# Antibody variants against a RelE/ParE family toxin

The target was a bacterial toxin of the RelE/ParE family, from a type II toxin-antitoxin system. Its binding site spanned helices, strands and loops, and combined a group of arginines with aromatic, aliphatic and acidic side chains.

Target sequence: MSYQVLVGHEAEKTIVKLDRTTAGRIRDQIRKIAANPFDPRISNQLKMTPEKRYSRVGDWRIVYEVNEIQKVIDVSAVQHRSRVYKELKK

Starting antibody Fv: VH: QVQLVQSGAEVKKPGSSVKVSCKASGYTSSDTTVHWVRQAPGQGLEWMGEILPSSGDTDYNQRFKGRVTITADESTSTAYMELSSLRSEDTAVYYCARHDWSGDSYISIWGQGTLVTVSS VL: DIVMTQTPLSLSVTPGQPASISCRSSQSDSEFPPDNELHWYLQKPGQSPQLLIYEVSNRASGVPDRFSGSGSGTDFTLKISRVEAEDVGVYYCMQEGPDTYTFGQGTKLEIK

Predicted structure:
Amino acid sequence: MSYQVLVGHEAEKTIVKLDRTTAGRIRDQIRKIAANPFDPRISNQLKMTPEKRYSRVGDWRIVYEVNEIQKVIDVSAVQHRSRVYKELKK
Amino acid sequence: QVQLVQSGAEVKKPGSSVKVSCKASGYTSSDTTVHWVRQAPGQGLEWMGEILPSSGDTDYNQRFKGRVTITADESTSTAYMELSSLRSEDTAVYYCARHDWSGDSYISIWGQGTLVTVSS
Amino acid sequence: DIVMTQTPLSLSVTPGQPASISCRSSQSDSEFPPDNELHWYLQKPGQSPQLLIYEVSNRASGVPDRFSGSGSGTDFTLKISRVEAEDVGVYYCMQEGPDTYTFGQGTKLEIK
């Protein structure tokens, strides 16, 4: 059973600005997350915010939370690895 | 298949600058970081810095801050590393490297290296 | 600054025997723990470095299964179950940080 994915506004703005190949790979990875958001091959728990998880695509990171009750995944950020650290400090 | 081709070896005097080029051939993404790594004779690998070509954003190893400038030209798929105020200790092979777009998310594609010799 | 410490710095191995290389990270605080950002490279004589292991334990494409990586926290290990002549070179661990990359000092592997 797959989850409904909600891509946040800022994450979506980032994806649409990326080149076509990178954006496509990120959307493919989001589909994999939707199928199994806890798959250890693609999902990692964040050290400082354990309610959040991340997945990697090249230099890019997809940050999300899973609502198990509603079966919803909230993608809150799609950021370059160097920027993810700065955003998480907020 | 992506290949990184670097400019040729250079011999430089102390106090001068060197600019090494790294051209990608084959498919690449401007949203993939380019790294510069050097290796002095008989020594280990030392990361110098990186650039994201799509934004121009750079990060530098603080050991080189102020002497290294990394730039990129998206139209030619070429990145550049310039090291100024050269010293004999800067004699090294300089590599460019980047992540593979095919699925590995880590530095896996390396240029052939550029020997820079700084002789006093 | 993150410091990556490798042991041993040099290794001389009889062909067919195992080898083990350790890497320790001094780790600074980060949202991305080192055990997800630790990689291994091999530089064969006269060649550019090549990726062997990414994210602690995943073999890169084309890497024989006699190579394995393990570890967690700040302590990581590369193992070669049976060393072959083609394995000669210098092995580096590397930690990927958010805005930095740090290599270990390298471990030279030679055939006895």
């Amino acid at each position: 059973m797959s989850y409904q994915v909600l891509v946040g506004h800022e994450a979506e703005k980032t994806i649409v600005k990326l080149d076509r190949t990178t954006a496509g790979r990120i959307r493919d990875q989001i589909r994999k997350i939707a199928a199994n958001p806890f798959d250890p091959r693609i999902s990692n728990q964040l050290k400082m915010t354990p309610e959040k998880r991340y997945s990697r695509v090249g230099d890019w990171r997809i940050v999300y939370e899973v609502n198990e009750i509603q079966k919803v995944i909230d993608v809150s950020a799609v950021q370059h690895r160097s920027r993810v650290y700065k955003e998480l400090k907020k | 298949q992506v290949q990184l081709v670097q400019s040729g070896a250079e011999v430089k005097k102390p106090g001068s600058s060197v600019k090494v080029s790294c051209k990608a051939s084959g498919y690449t993404s401007s949203d993939t970081t380019v790294h510069w790594v050097r290796q002095a004779p008989g020594q280990g690998l030392e990361w110098m810095g990186e650039i994201l070509p799509s934004s121009g954003d750079t990060d530098y190893n603080q050991r080189f801050k102020g002497r290294v400038t990394i730039t990129a030209d998206e139209s030619t798929s070429t990145a550049y590393m310039e090291l100024s105020s050269l010293r004999s200790e800067d004699t090294a092979v300089y590599y460019c490297a980047r992540h593979d777009w095919s699925g590995d998310s880590y530095i896996s594609i390396w240029g052939q290296g550029t020997l820079v010799t700084v002789s006093s | 600054d993150i410091v990556m410490t490798q042991t041993p710095l040099s290794l001389s191995v009889t062909p067919g025997q195992p080898a083990s290389i350790s890497c320790r990270s001094s780790q600074s605080d980060s949202e991305f723990p080192p055990d997800n950002e630790l990689h291994w490279y091999l530089q064969k004589p006269g060649q550019s470095p090549q990726l062997l292991i990414y994210e602690v334990s995943n073999r890169a494409s084309g890497v024989p299964d006699r190579f394995s990586g393990s570890g967690s926290g700040t302590d990581f290990t590369l193992k070669i179950s049976r060393v072959e002549a083609e394995d000669v070179g210098v092995y580096y661990c590397m930690q990927e940080g958010p805005d930095t990359y740090t290599f270990g000092q390298g471990t030279k592997l030679e055939i006895k």

Binder residues carry the prefix HC (heavy chain) or LC (light chain), and residues without a prefix belong to the target. Numbering is sequential along each chain and follows no antibody scheme. Every structure and binding outcome described here was predicted by computation, and none was measured.

In the starting design, the heavy chain met the target around Leu18, Asp19, Thr22, Arg25, Asp59, Trp60 and His80. The light chain lay against Leu46, Tyr54, Val84 and Tyr85, while binder glutamates paired with Arg56, Arg61 and Arg81. Each variant was built on, and compared with, the best design up to that point, called the working design.

## CDR-L3 and the surface around target Tyr85

LC p.Pro98Trp outperformed the starting design in silico. The proline had rested against Tyr85 and made a backbone hydrogen bond to Arg81. Tryptophan kept these interactions, extended the packing to Leu46, Tyr54, Arg61, Arg81 and Val84, and added a main-chain hydrogen bond with Ser82. Nearby, LC Asp99 came to lie against Ser82, while LC Phe32 gave up its contacts with Leu46, Tyr54 and Arg61. The broad indole ring probably filled this partly hydrophobic surface better than the earlier arrangement had. The substitution was carried forward.

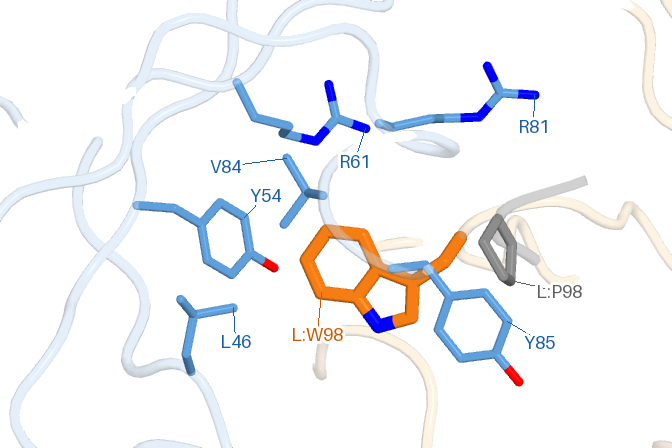
LC p.Pro98Trp is shown with the old side chain in gray, the new one in orange, and target Leu46, Tyr54, Arg61, Arg81, Val84 and Tyr85 in blue. Each close-up shows one of several predicted models, with close polar atoms joined by dashes; the discussion ignores those that don't recur across predictions.

## Polar contacts of CDR-H1 and CDR-H2

HC p.Thr33Ile was far less likely to bind, by the model. The threonine had hydrogen-bonded to target Asp59 and His80 through its side chain, and to Asp59 through its backbone as well. The variant could not be placed reliably on the target, so its contacts were unknown. Isoleucine is branched like threonine but is larger and has no hydroxyl, which suggested that this site needed a compact hydrogen-bonding group. Threonine was retained.

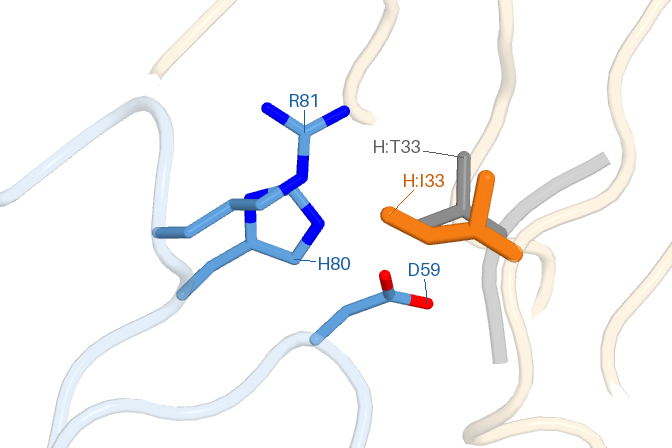
HC p.Thr33Ile is shown beside target Asp59, His80 and Arg81.

HC p.Asp59Glu was about level with the working design by the score. The binder's aspartate had formed a salt bridge with Lys86 and a hydrogen bond with Ser82. Glutamate preserved the salt bridge and simply rested against Ser82. Either acid apparently reached the flexible lysine well enough, and the working design stayed as it was.

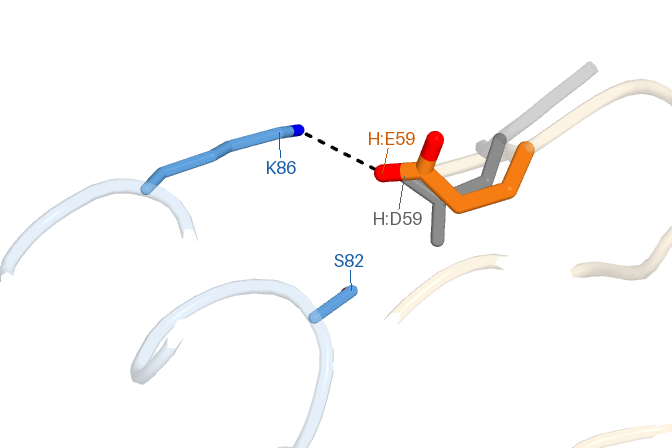
HC p.Asp59Glu appears with target Ser82 and Lys86.

HC p.Asp31Met was expected to be a much weaker binder. The aspartate had accepted a hydrogen bond from the backbone of Asp19, despite lying near that residue's negative charge. Methionine kept the contact with Leu18 and the backbone hydrogen bond to Trp60, but the bond to Asp19 disappeared, as did the one between HC Thr33 and His80. Relief from charge repulsion seemingly did not make up for the lost polar bonds, and the variant was set aside.

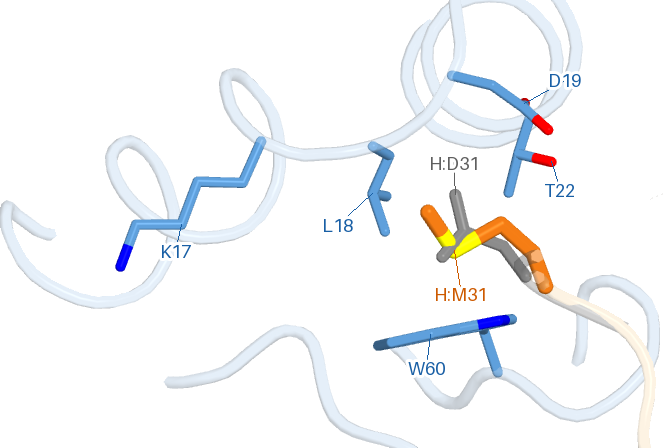
HC p.Asp31Met is drawn among target Lys17, Leu18, Asp19, Thr22 and Trp60.

## The light-chain loops and CDR-H3

LC p.Pro34Met underperformed the working design in silico and was not kept. This CDR-L1 proline had only grazed Tyr54, whereas methionine packed against Tyr54 and Arg61. The surrounding interface shifted too. HC His99 met Gly58, and hydrogen bonds formed from HC Tyr106 to Arg61 and from LC Glu37 to Tyr54. In exchange, LC Trp98 lost its packing with Tyr54, LC Glu37 its packing with Arg56, and HC Asp59 its hydrogen bond to Ser82. These mixed changes did not clearly explain the result, although the rigid proline may have helped to hold the loop in shape.

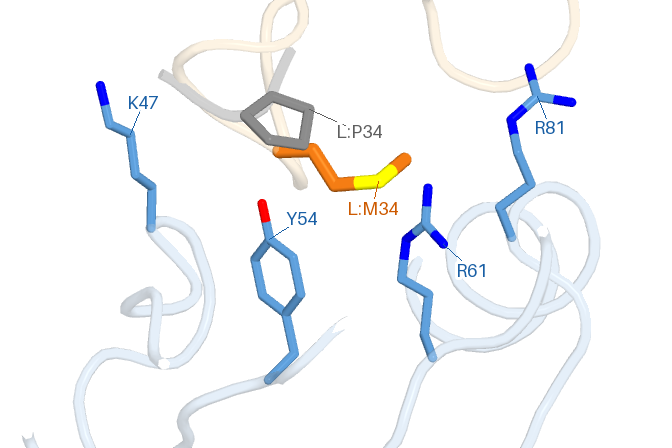
LC p.Pro34Met is shown with target Lys47, Tyr54, Arg61 and Arg81.

LC p.Tyr101Lys was far inferior by the score. The CDR-L3 tyrosine had lain against Arg81 and hydrogen-bonded to it, and with lysine no dependable complex was predicted. The substitution removed an aromatic face and would have put a positive charge beside the arginine, either of which could have been costly. The working design was unchanged.

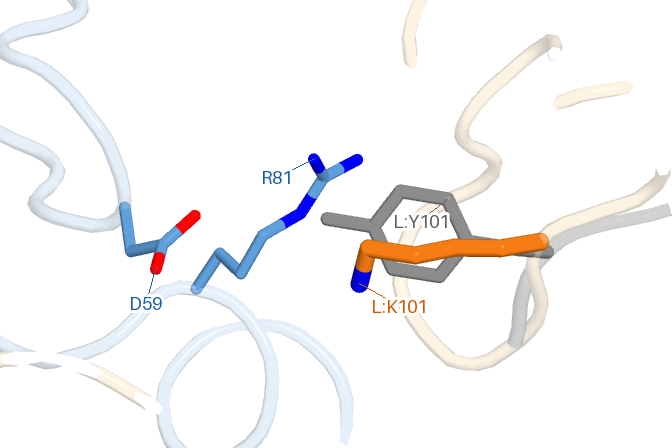
LC p.Tyr101Lys appears beside target Asp59 and Arg81.

HC p.Trp101Tyr left the design about as likely to bind, by the model. In the working design, this CDR-H3 tryptophan packed against Arg25 and bonded to it through the binder's backbone. Tyrosine kept the backbone bond, moved its packing to Asp19 and Thr21, and added a hydrogen bond to Asp19. The two aromatic residues appeared to offer different contacts of similar worth. Tryptophan remained in place.

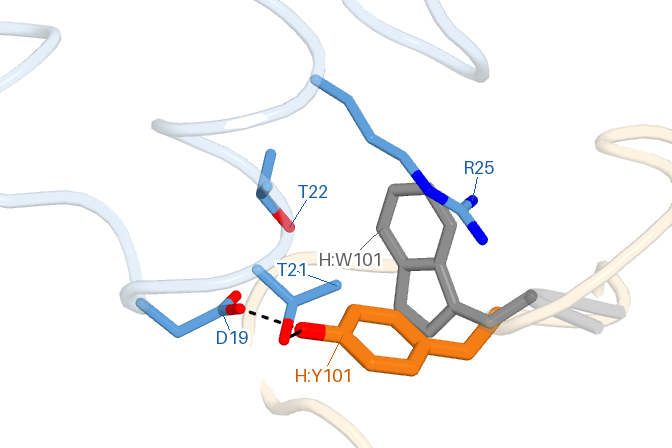
HC p.Trp101Tyr is drawn with target Asp19, Thr21, Thr22 and Arg25.

LC p.Tyr101Phe was expected to be a stronger binder than the working design. Phenylalanine still lay against Arg81 but had no hydroxyl to form a hydrogen bond with it. Together with the lysine result, this suggested that the ring was the useful part of the side chain, since aromatic faces interact favorably with arginine. The contacts did not show why losing the hydroxyl helped; one possibility was that its bond did not repay the cost of removing it from water. Phenylalanine joined LC Trp98 in the working design.

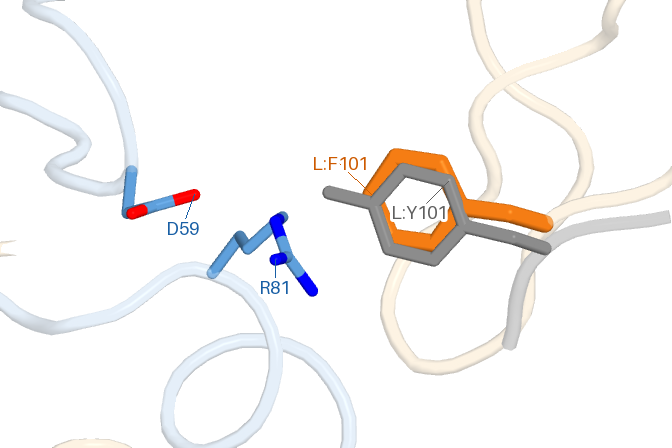
LC p.Tyr101Phe is shown next to target Asp59 and Arg81.

## CDR-H1 at target Asp19 and CDR-L3 at target Arg81

HC p.Asp31Glu was inferior by the score. Glutamate maintained the Leu18 contact and the backbone bond to Trp60, and it also reached Thr22. However, it lost the hydrogen bond to the Asp19 backbone while remaining close to the Asp19 charge. The extra methylene probably carried the carboxylate out of bonding position, leaving the repulsion without its compensation. Aspartate was kept.

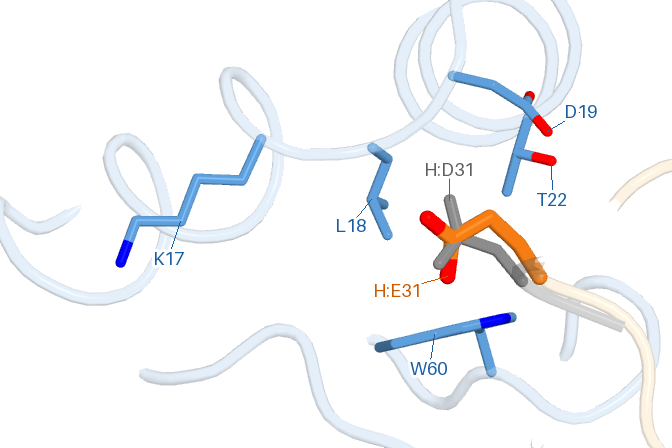
HC p.Asp31Glu appears among target Lys17, Leu18, Asp19, Thr22 and Trp60.

HC p.Asp31Arg underperformed by a wide margin in silico and was discarded. The prediction gave no trustworthy arrangement to compare with the aspartate's contacts at Leu18, Asp19 and Trp60. Charge alone would have favored arginine near Asp19, but its side chain is long and cannot accept a hydrogen bond from a backbone amide. Size and bonding geometry therefore seemed to matter more here than charge complementarity.

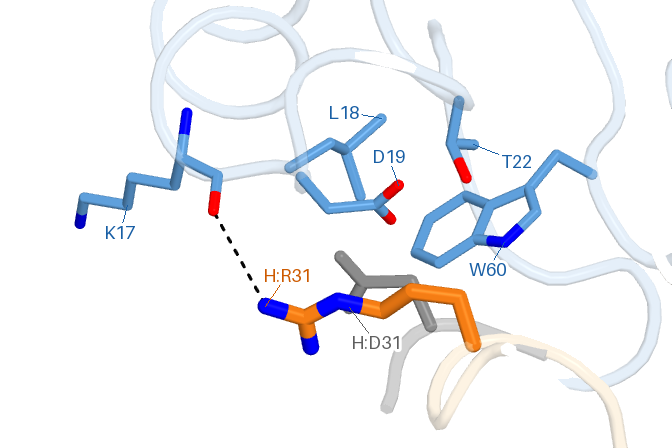
HC p.Asp31Arg is shown with target Lys17, Leu18, Asp19, Thr22 and Trp60.

LC p.Gly97Leu made the design more likely to bind, by the model. Leucine, like the glycine in the working design, had only marginal contact with Arg81. The new interactions arose in the heavy chain, where HC Ser29 and HC Trp101 formed hydrogen bonds to Thr22 and HC Asp31 packed against it. Local contacts thus did not account for the gain. Replacing a flexible glycine may have steadied CDR-L3 or adjusted how the Fv sat on the target. The substitution was carried forward with LC Trp98 and LC Phe101.

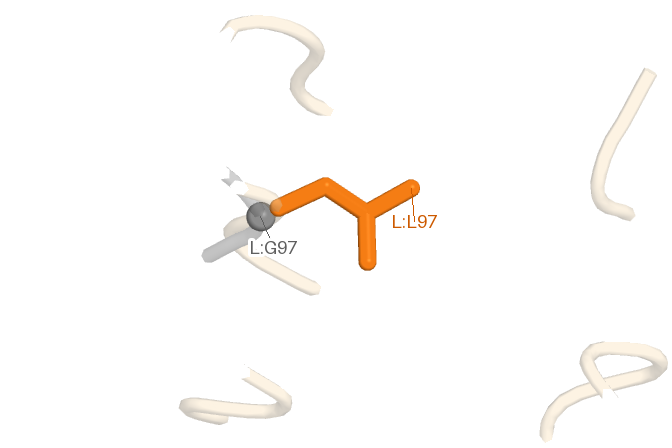
LC p.Gly97Leu is shown with no target residue near enough to be drawn.

HC p.Asp31Ser was expected to be a weaker binder than the updated working design. Serine retained the Thr22 contact and the backbone bond to Trp60, and it removed the like-charge pairing with Asp19. It no longer touched Leu18 or bonded to the Asp19 backbone. Methionine, glutamate, arginine and serine had thus all fallen short, consistent with a site suited to the particular reach and hydrogen bonding of aspartate, which again stayed.

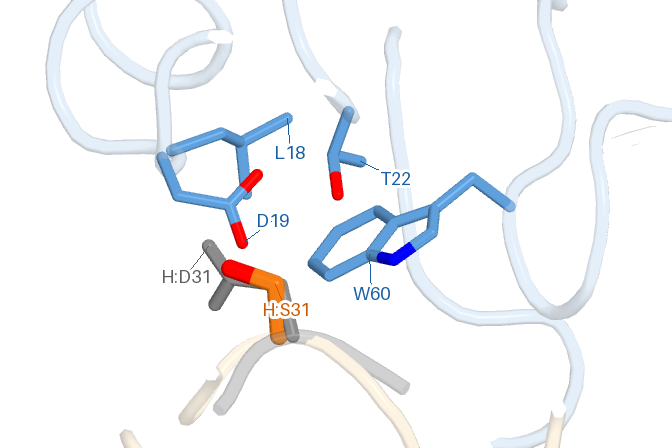
HC p.Asp31Ser is drawn beside target Leu18, Asp19, Thr22 and Trp60.

LC p.Trp98Gln was greatly inferior by the score. Glutamine held the backbone bond to Arg81 and lay against Tyr85 and Lys89, but it gave up the packing with Leu46, Tyr54, Arg61, Arg81 and Val84. Also lost were the salt bridge from LC Asp35 to Arg56, the contact of LC Pro33 with Met48, and the hydrogen bond from HC Asp59 to Ser82. As with proline, a smaller side chain apparently could not span this surface. The working design kept tryptophan.

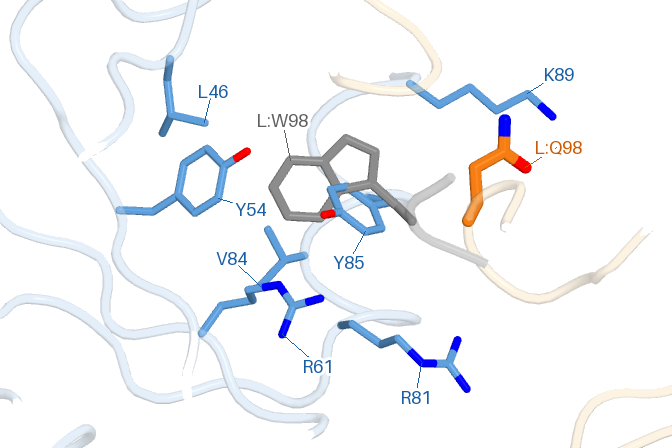
LC p.Trp98Gln appears with target Leu46, Tyr54, Arg61, Arg81, Val84, Tyr85 and Lys89.

## Heavy-chain partners of charged target residues

HC p.Ser29Asp underperformed in silico and was not adopted. The serine had hydrogen-bonded to Asp19 and Thr22. Aspartate kept the Thr22 bond but brought its negative charge against Asp19, to which it no longer bonded. HC Asp31 ceased to lie close to that charge, and the light chain lost the contact of LC Pro33 with Met48 and the salt bridge from LC Asp35 to Arg56. Exchanging a hydrogen-bond donor for a repelling carboxylate was the likely cause of the decline.

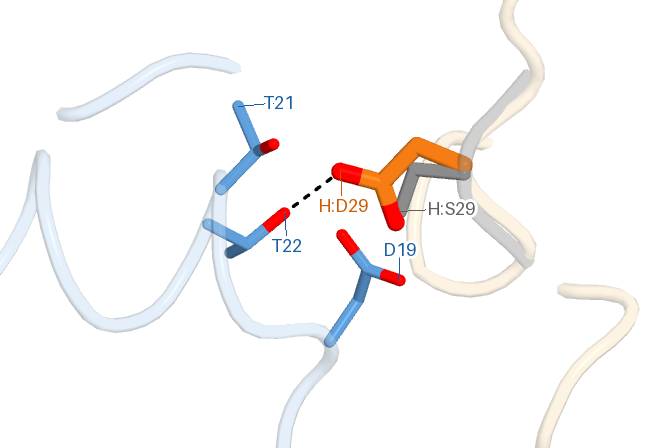
HC p.Ser29Asp is shown near target Asp19, Thr21 and Thr22.

HC p.Glu50Trp was much less likely to bind, by the model. The CDR-H2 glutamate had formed a salt bridge with Arg81, and the position of the tryptophan variant on the target was too uncertain to interpret. Loss of the charge, added bulk, or both could have been responsible. Glutamate was retained.

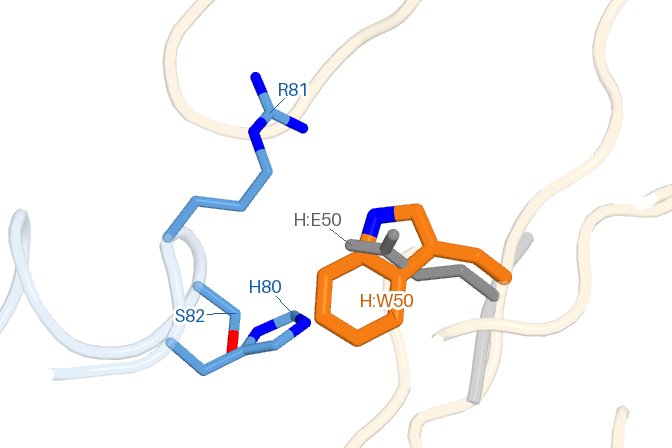
HC p.Glu50Trp is drawn with target His80, Arg81 and Ser82.

## The interface as a whole

The best design overall was LC p.Gly97Leu + p.Pro98Trp + p.Tyr101Phe, with the heavy chain unchanged. It was far superior to the starting design by the score, and its interface was predicted with confidence.

Final sequence: VH: QVQLVQSGAEVKKPGSSVKVSCKASGYTSSDTTVHWVRQAPGQGLEWMGEILPSSGDTDYNQRFKGRVTITADESTSTAYMELSSLRSEDTAVYYCARHDWSGDSYISIWGQGTLVTVSS VL: DIVMTQTPLSLSVTPGQPASISCRSSQSDSEFPPDNELHWYLQKPGQSPQLLIYEVSNRASGVPDRFSGSGSGTDFTLKISRVEAEDVGVYYCMQELWDTFTFGQGTKLEIK

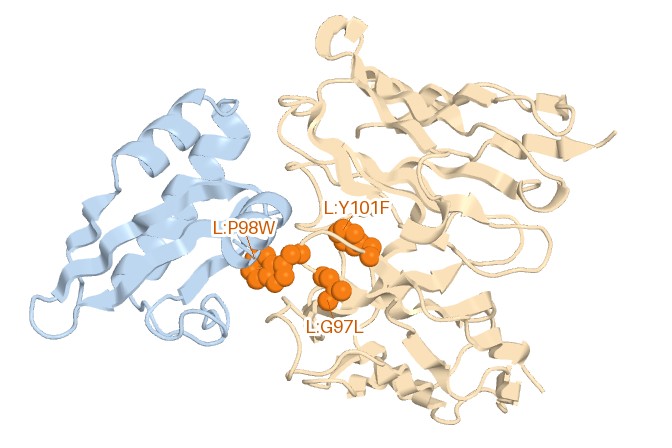
The final complex is shown with the target in pale blue, the binder in pale orange, and the side chains that differ from the start as orange spheres.

The predictions favored a binder that met the target's arginines with acids and aromatic rings. Arg81 paired with HC Glu50 and LC Glu96 and lay against the ring at LC 101, where phenylalanine was preferred to tyrosine. LC Asp35, LC Glu37, LC Glu55 and LC Glu96 together engaged Arg56 and Arg61, although no variant tested them. A large aromatic side chain at LC 98 covered the surface formed by Leu46, Tyr54, Val84 and Tyr85, and leucine was favored over glycine at LC 97, probably for an indirect reason.

In CDR-H1, the predictions favored short polar side chains: serine at HC 29, aspartate at HC 31 and threonine at HC 33. There was more latitude at HC 59, which accepted either acid, and at HC 101, which accepted tryptophan or tyrosine. The modelled outcomes argued against replacing those short CDR-H1 residues, even with close chemical relatives, and against methionine in place of LC Pro34. They also disfavored shrinking LC Trp98, placing lysine beside Arg81, and trading the salt bridge of HC Glu50 for bulk.